# Mutating a nanobody against a Pseudomonas DUF3509 protein

The target is a DUF3509 domain-containing protein from Pseudomonas, and the sequence used here may be just one domain of it.

Target sequence: MNTYLAQLAVEVAERYVIQTERHAEGLSISCRDLKGNLVASRILTAKQLRNASLVSLVMADLKSVLLAPQPLPPITPLPESLHPSAS

The binder is a nanobody, with this starting sequence: EVQLVESGGGLVQAGDSLRLSCTASGRTFSDYIFAWFRQAPGKEREFVSVIIISSGSTDYADSVRGRFSISADSAKNTVYLQMNSLKPEDTAVYYCAVVRIEVRGGRSSTDNKLHWGQGTQVTVSS

The target's site includes a helix from Thr3 to Glu11, a strand from Val17 to Arg22, and loop residues such as Met1, Ala13 and Glu14. The nanobody's framework and CDR loops cover the helix, while part of CDR3 pairs with the strand, backbone to backbone. Numbering runs sequentially along each chain and follows no antibody scheme.

Every structure and binding outcome here is computed, and none is measured. Each trial mutates the best binder so far, called the working design, and is judged against it.

## Trial 1: G106H, S108G and L114S

In CDR3, Gly106 and Ser108 hydrogen-bond to the target's Arg22 and Thr20, and Leu114 rests on its Ala13 and Glu14. Do G106H, S108G and L114S hurt predicted binding?

Yes, severely, so they are dropped. The variant has no reliable pose, leaving no contacts to tell us which mutation matters.

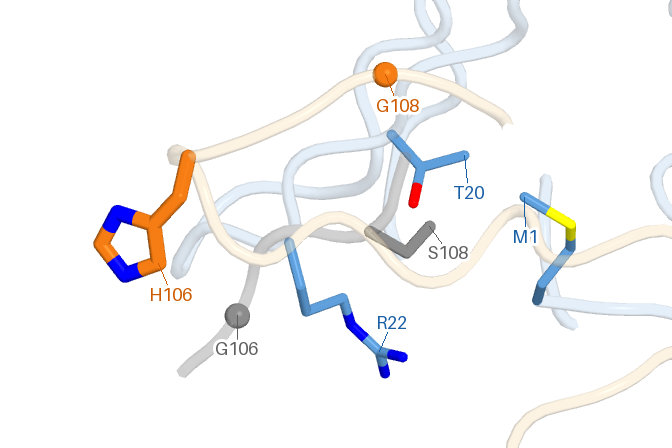
S108G and G106H, overlaid on the earlier pose near the target's Met1, Thr20 and Arg22, with old side chains gray, new ones orange and target residues blue. The close-ups each come from a single predicted structure, whose polar contacts are dashed; a bond that most other predictions lack is treated as absent in the text.

## Trial 2: S57G

Ser57, in CDR2, only grazes the target's Thr3. Is predicted binding lost with S57G?

No, it is preserved, and the working design stands. Glycine grazes Thr3 too, suggesting that the serine side chain contributes little.

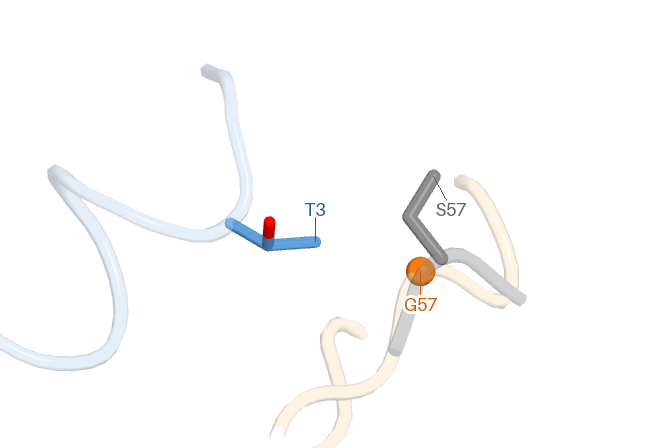
S57G beside the target's Thr3.

## Trial 3: D111G

Asp111, in CDR3, lightly touches the target's Ala13 and Val17. Suppose D111G were introduced. What would happen to binding?

It is predicted to improve, and D111G is carried forward. Glycine merely brushes Val17, so no new contact explains the gain. Removing an unpaired charge from beside nonpolar residues may be what helps.

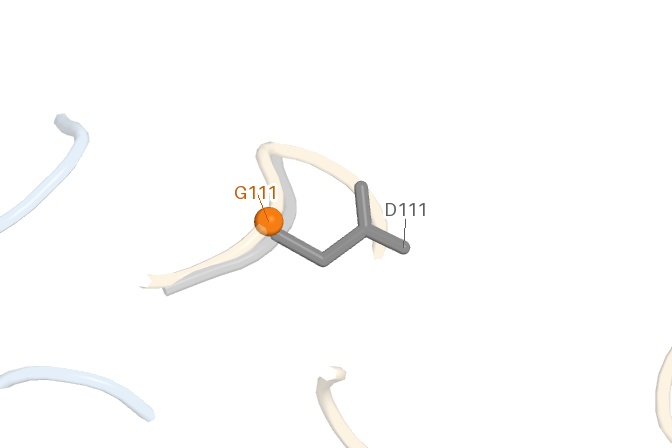
D111G, with no target residue near enough to draw.

## Trial 4: R107S, S109Y and L114P

The binder's Arg107 forms a salt bridge with the target's Glu21, Ser109 skims Ile18 and Gln19, and Leu114 lies against Ala13 and Glu14. Do R107S, S109Y and L114P hurt modelled binding?

Yes, and they are discarded. Ser107 and Tyr109 both hydrogen-bond to Gln19, and Pro114 keeps leucine's partners. However, the salt bridge disappears, as do the bonds from Gly106 to Arg22 and from the Ser108 side chain to Thr20. Together, the mutations may loosen the strand pairing.

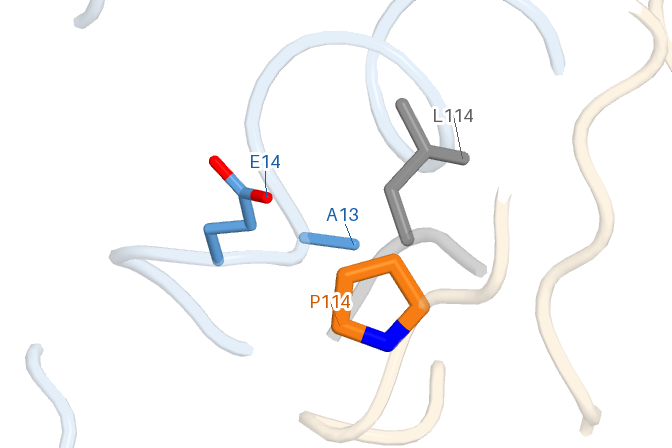
L114P beside the target's Ala13 and Glu14, with the old binder overlaid on the new pose.

## Trial 5: S109T

The binder's Ser109 sits at the fringe of the target's Ile18 and Gln19. Is predicted binding lost with S109T?

No, it holds steady, and serine stays. Threonine's extra methyl group adds only a faint touch on Val17, apparently too little to matter.

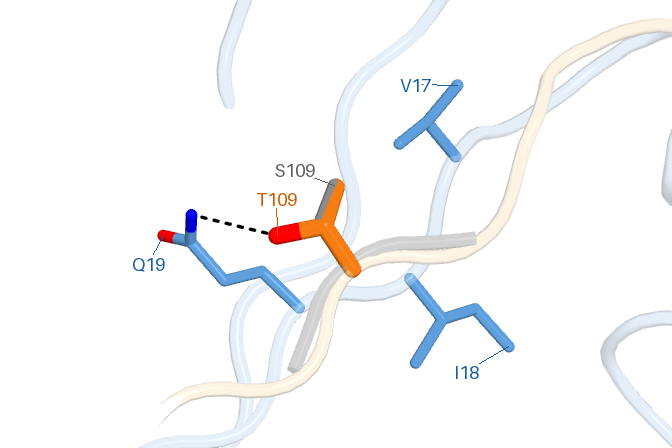
S109T near the target's Val17, Ile18 and Gln19.

## Trial 6: R107N

The binder's Arg107 lies against the target's Glu21 and pairs with its charge. Suppose R107N were introduced. What would happen to binding?

The prediction shows little change, so arginine remains. Asparagine still leans on Glu21 and hydrogen-bonds to the backbone of Arg22, although Gly106 loses its own bond there. The salt bridge seems replaceable.

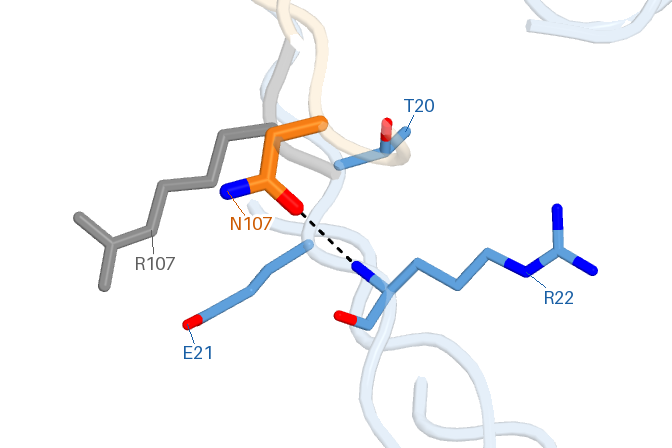
R107N with the target's Thr20, Glu21 and Arg22.

## Trial 7: S108V

The binder's Ser108 bonds to the target's Thr20 through both backbone and side chain. Does S108V hurt predicted binding?

No, it is essentially unchanged, and the mutation is not adopted. Valine keeps the backbone bond and packs against the target's Met1, perhaps offsetting the lost hydroxyl.

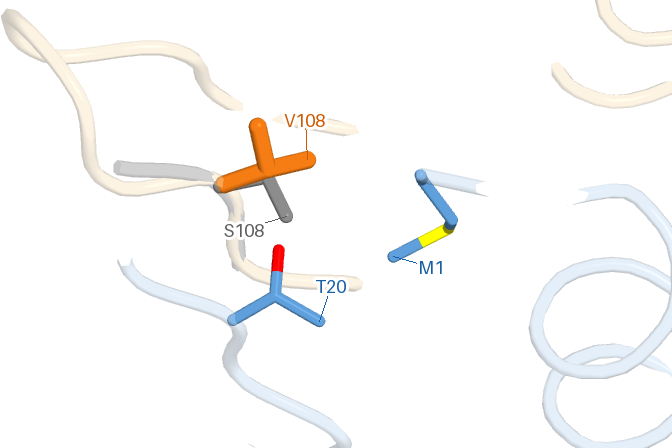
S108V with the target's Met1 and Thr20.

## Trial 8: G106W

The binder's Gly106 shares a backbone hydrogen bond with the target's Arg22. Is modelled binding lost with G106W?

No, it is preserved, and the working design stands. Tryptophan keeps that bond and adds no contact, so its large ring probably points away from the target.

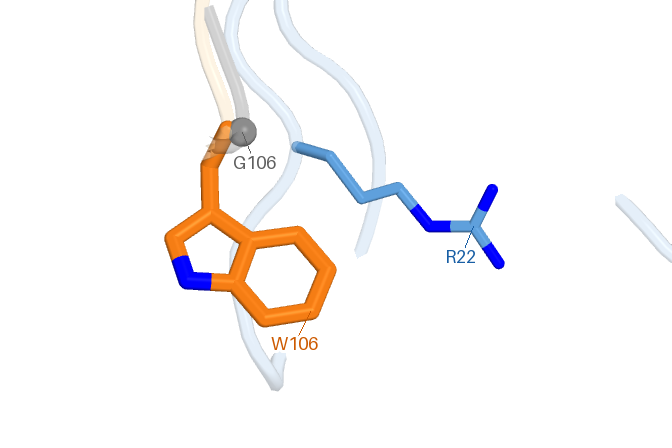
G106W beside the target's Arg22.

## Trial 9: V99L, G106N and N112G

In CDR3, Val99 now only grazes the target's Val10, Gly106 bonds to Arg22, and Asn112 skims Ala13, Glu14, Val17 and Leu34. Suppose V99L, G106N and N112G were introduced. What would happen to binding?

It is predicted to strengthen, and all three join the working design. The longer Leu99 reaches Ala9, Val10 and Ala13, Asn106 adds a side-chain bond to the Arg22 backbone, and Gly112 just brushes Ala13. Fuller hydrophobic packing and firmer strand pairing could both contribute, but no mutation can be credited alone.

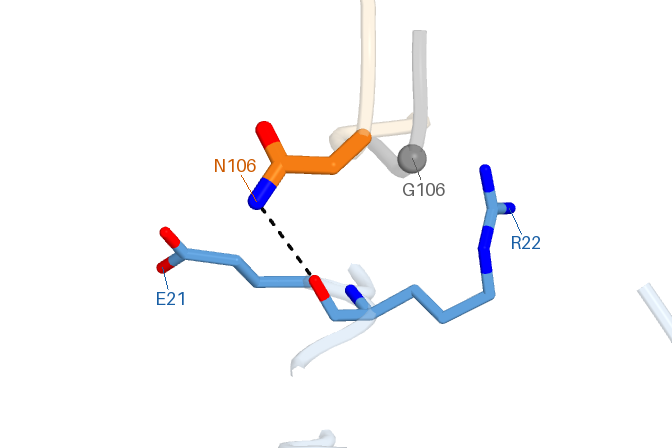
G106N near the target's Glu21 and Arg22.

## Trial 10: S109A, G112S and L114F

The binder's Ser109 skims the target's strand, Gly112 brushes its Ala13, and Leu114 packs against that same alanine. Do S109A, G112S and L114F hurt predicted binding?

Yes, and they are left behind. Ala109 stays marginal, while Ser112 and Phe114 gain backbone bonds to Glu14. Phe114 also reaches Val10, but the binder's Ile33 and Leu99 lose contact with it. The ring may crowd out better packing.

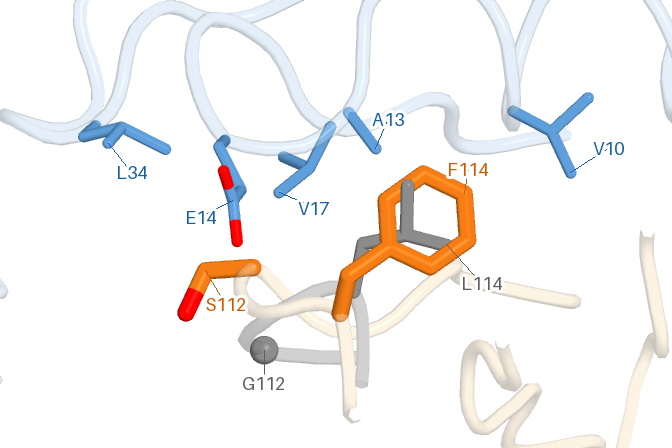
L114F and G112S near the target's Val10, Ala13 and Glu14.

## Trial 11: S108P

The binder's Ser108 lies within the paired stretch, bonded to the target's Thr20. Is predicted binding lost with S108P?

Yes, it falls sharply, and serine stays. Backbone bonding to Thr20 persists and Ile33 slips off the target's Val10, which hardly explains so large a drop. Proline's rigid ring and missing backbone NH probably suit strand pairing poorly.

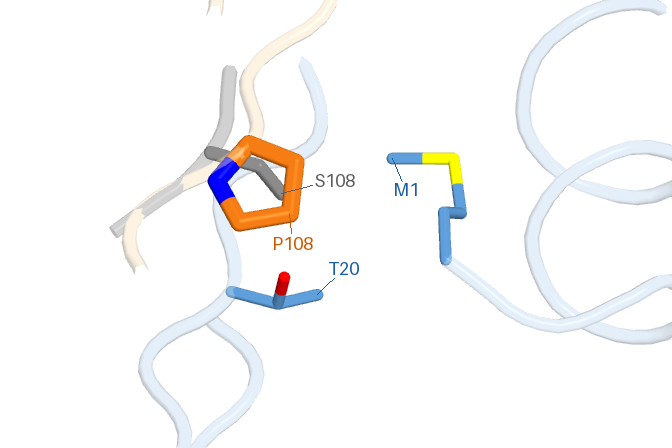
S108P with the target's Met1 and Thr20.

## Trial 12: L99Q, N106G and S108V

The binder's Leu99 covers the target's Ala9, Val10 and Ala13, while Asn106 and Ser108 bond to Arg22 and Thr20. Suppose L99Q, N106G and S108V were introduced. What would happen to binding?

It is expected to weaken, so none is kept. Polar Gln99 retains only Ala9, Gly106 lacks the side-chain bond to Arg22, and Val108 meets Met1. Because S108V alone was neutral earlier, the other two are likelier causes.

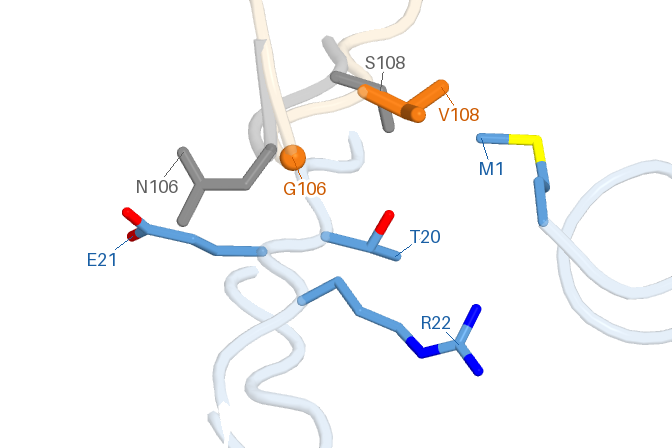
S108V and N106G near the target's Met1, Thr20 and Arg22.

## Trial 13: G105P, R107K and S108G

The binder's Gly105 has no lasting target contact, Arg107 forms its salt bridge with the target's Glu21, and Ser108 bonds to Thr20. Do G105P, R107K and S108G hurt modelled binding?

Yes, greatly, and they are dropped. Pro105 stays clear of the target, Lys107 touches Glu21 without a salt bridge, and Gly108 keeps backbone bonding to Thr20. Asn106 loses its side-chain bond to Arg22. These modest changes leave the size of the loss unexplained, though proline might distort the loop.

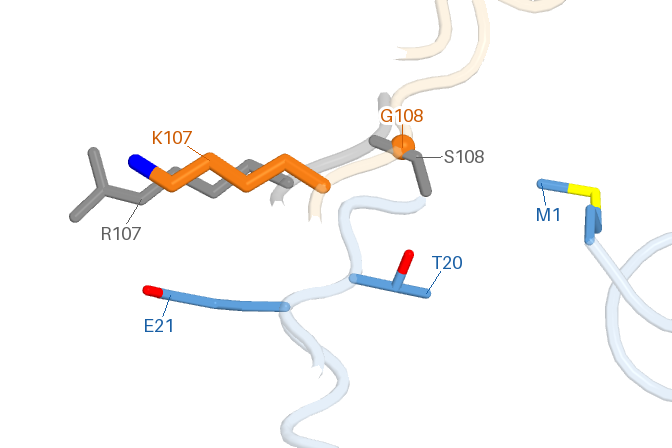
S108G and R107K near the target's Met1, Thr20 and Glu21.

## Trial 14: T58S, S108V and G111S

Thr58, in CDR2, grazes the target's Thr3, Ser108 bonds to its Thr20, and Gly111 has no steady partner. Is predicted binding lost with T58S, S108V and G111S?

No, it improves, and all three are carried forward. Val108 packs against Met1 and keeps its backbone bond, while Ser58 and Ser111 lightly touch Thr3 and Val17. S108V was neutral alone on an earlier design, so the gain may depend on the combination.

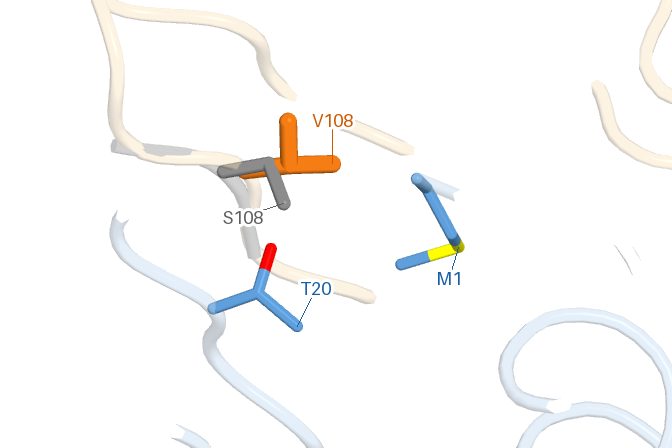
S108V beside the target's Met1 and Thr20.

## Trial 15: R107H, V108I and L114Y

The binder's Arg107 touches the target's Gln19 and pairs with Glu21, Val108 meets Met1 and Thr20, and Leu114 rests on Ala13. Suppose R107H, V108I and L114Y were introduced. What would happen to binding?

It is predicted to decline, and the working design stands. Ile108 keeps valine's contacts, His107 hydrogen-bonds to Thr20 and Glu21, and Tyr114 bonds to the Val10 backbone. These gains may not repay the loss of the salt bridge and of Asn106's side-chain bond to Arg22.

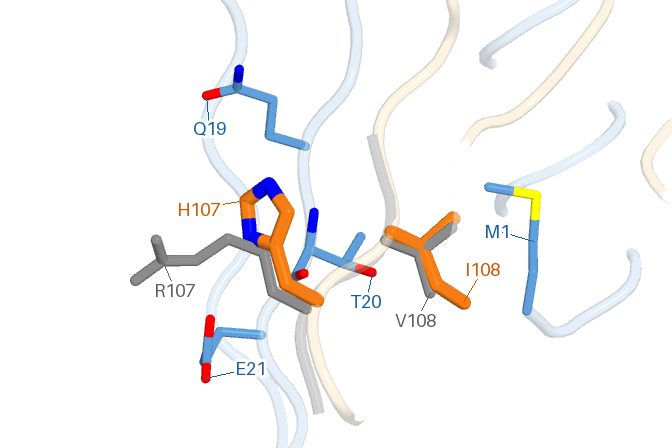
V108I and R107H near the target's Met1, Gln19, Thr20 and Glu21.

## Trial 16: D59N

Asp59, in CDR2, packs against Thr3 at the start of the target's helix. Does D59N hurt predicted binding?

No, it helps, and D59N is adopted. Asparagine keeps Thr3, reaches Tyr4 and hydrogen-bonds to Gln7, while the binder's Ile33 and Ile52 gain contact with Met1. A neutral amide, which can donate hydrogen bonds as well as accept them, probably suits this uncharged patch better than an acid.

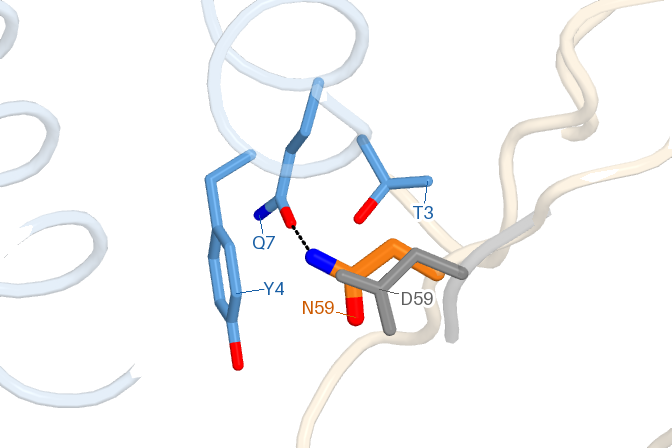
D59N with the target's Thr3, Tyr4 and Gln7.

## Trial 17: V108G

The binder's Val108 now holds the target only through a backbone bond to Thr20. Is modelled binding lost with V108G?

No, it is preserved, and valine stays. Glycine maintains the pairing, and the binder's Ile101 picks up the target's Met1. Glycine here therefore need not have caused the large losses in trials 1 and 13, although the surrounding sequence has since changed.

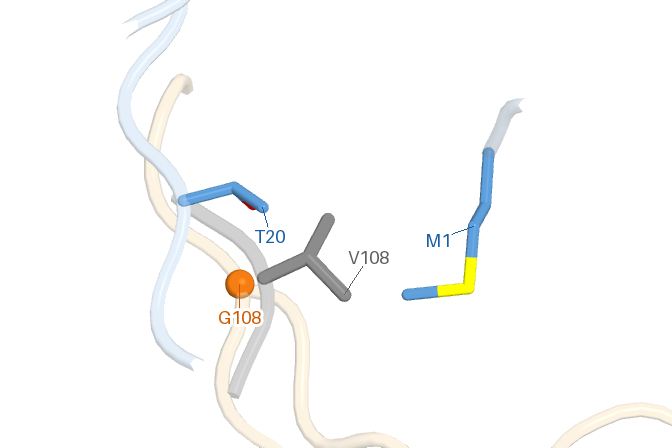
V108G near the target's Met1 and Thr20.

## The resulting design

The best design overall comes from trial 16. It carries T58S, D59N, V99L, G106N, S108V, D111S and N112G, has a confidently modelled interface, and is predicted to bind far better than the starting nanobody.

Final sequence: EVQLVESGGGLVQAGDSLRLSCTASGRTFSDYIFAWFRQAPGKEREFVSVIIISSGSSNYADSVRGRFSISADSAKNTVYLQMNSLKPEDTAVYYCAVLRIEVRGNRVSTSGKLHWGQGTQVTVSS

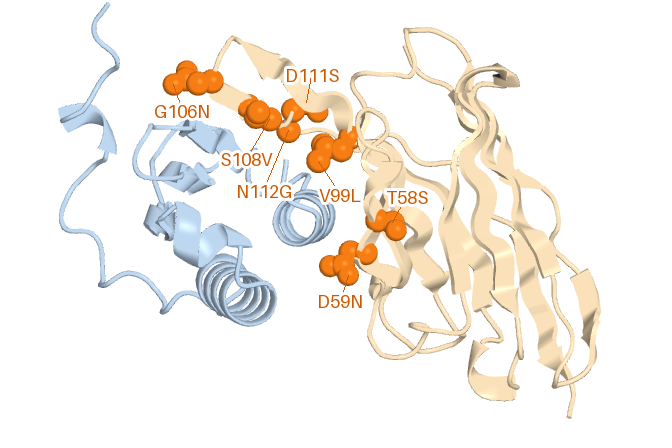
The final complex, with the target pale blue, the binder pale orange and side chains that differ from the start as orange spheres.

## What this target wants from a binder

The predictions favor a hydrophobic cover over the target's Ala6, Ala9, Val10 and Ala13, supplied by the binder's Ile33, Ala35, Phe37, Phe47, Val50, Ile52, Leu99 and Leu114. Leucine looks the safest choice at 99 and 114, though neither position was mutated alone. Near the target's Tyr4 and Gln7, a neutral amide at binder position 59 is favored over an acid.

They also favor keeping the backbones of binder residues 106, 108 and 110 paired with the target's Arg22, Thr20 and Ile18. Side chains are freer here: asparagine adds a bond at 106, arginine or asparagine serves at 107, and serine, valine or glycine can fit at 108. Position 111 appears to prefer something small and uncharged.

The predictions argue against proline at 108 and aspartate at 59 or 111. They also caution against trading away helix packing or strand pairing for new hydrogen bonds, since several variants gained such bonds and still fared worse.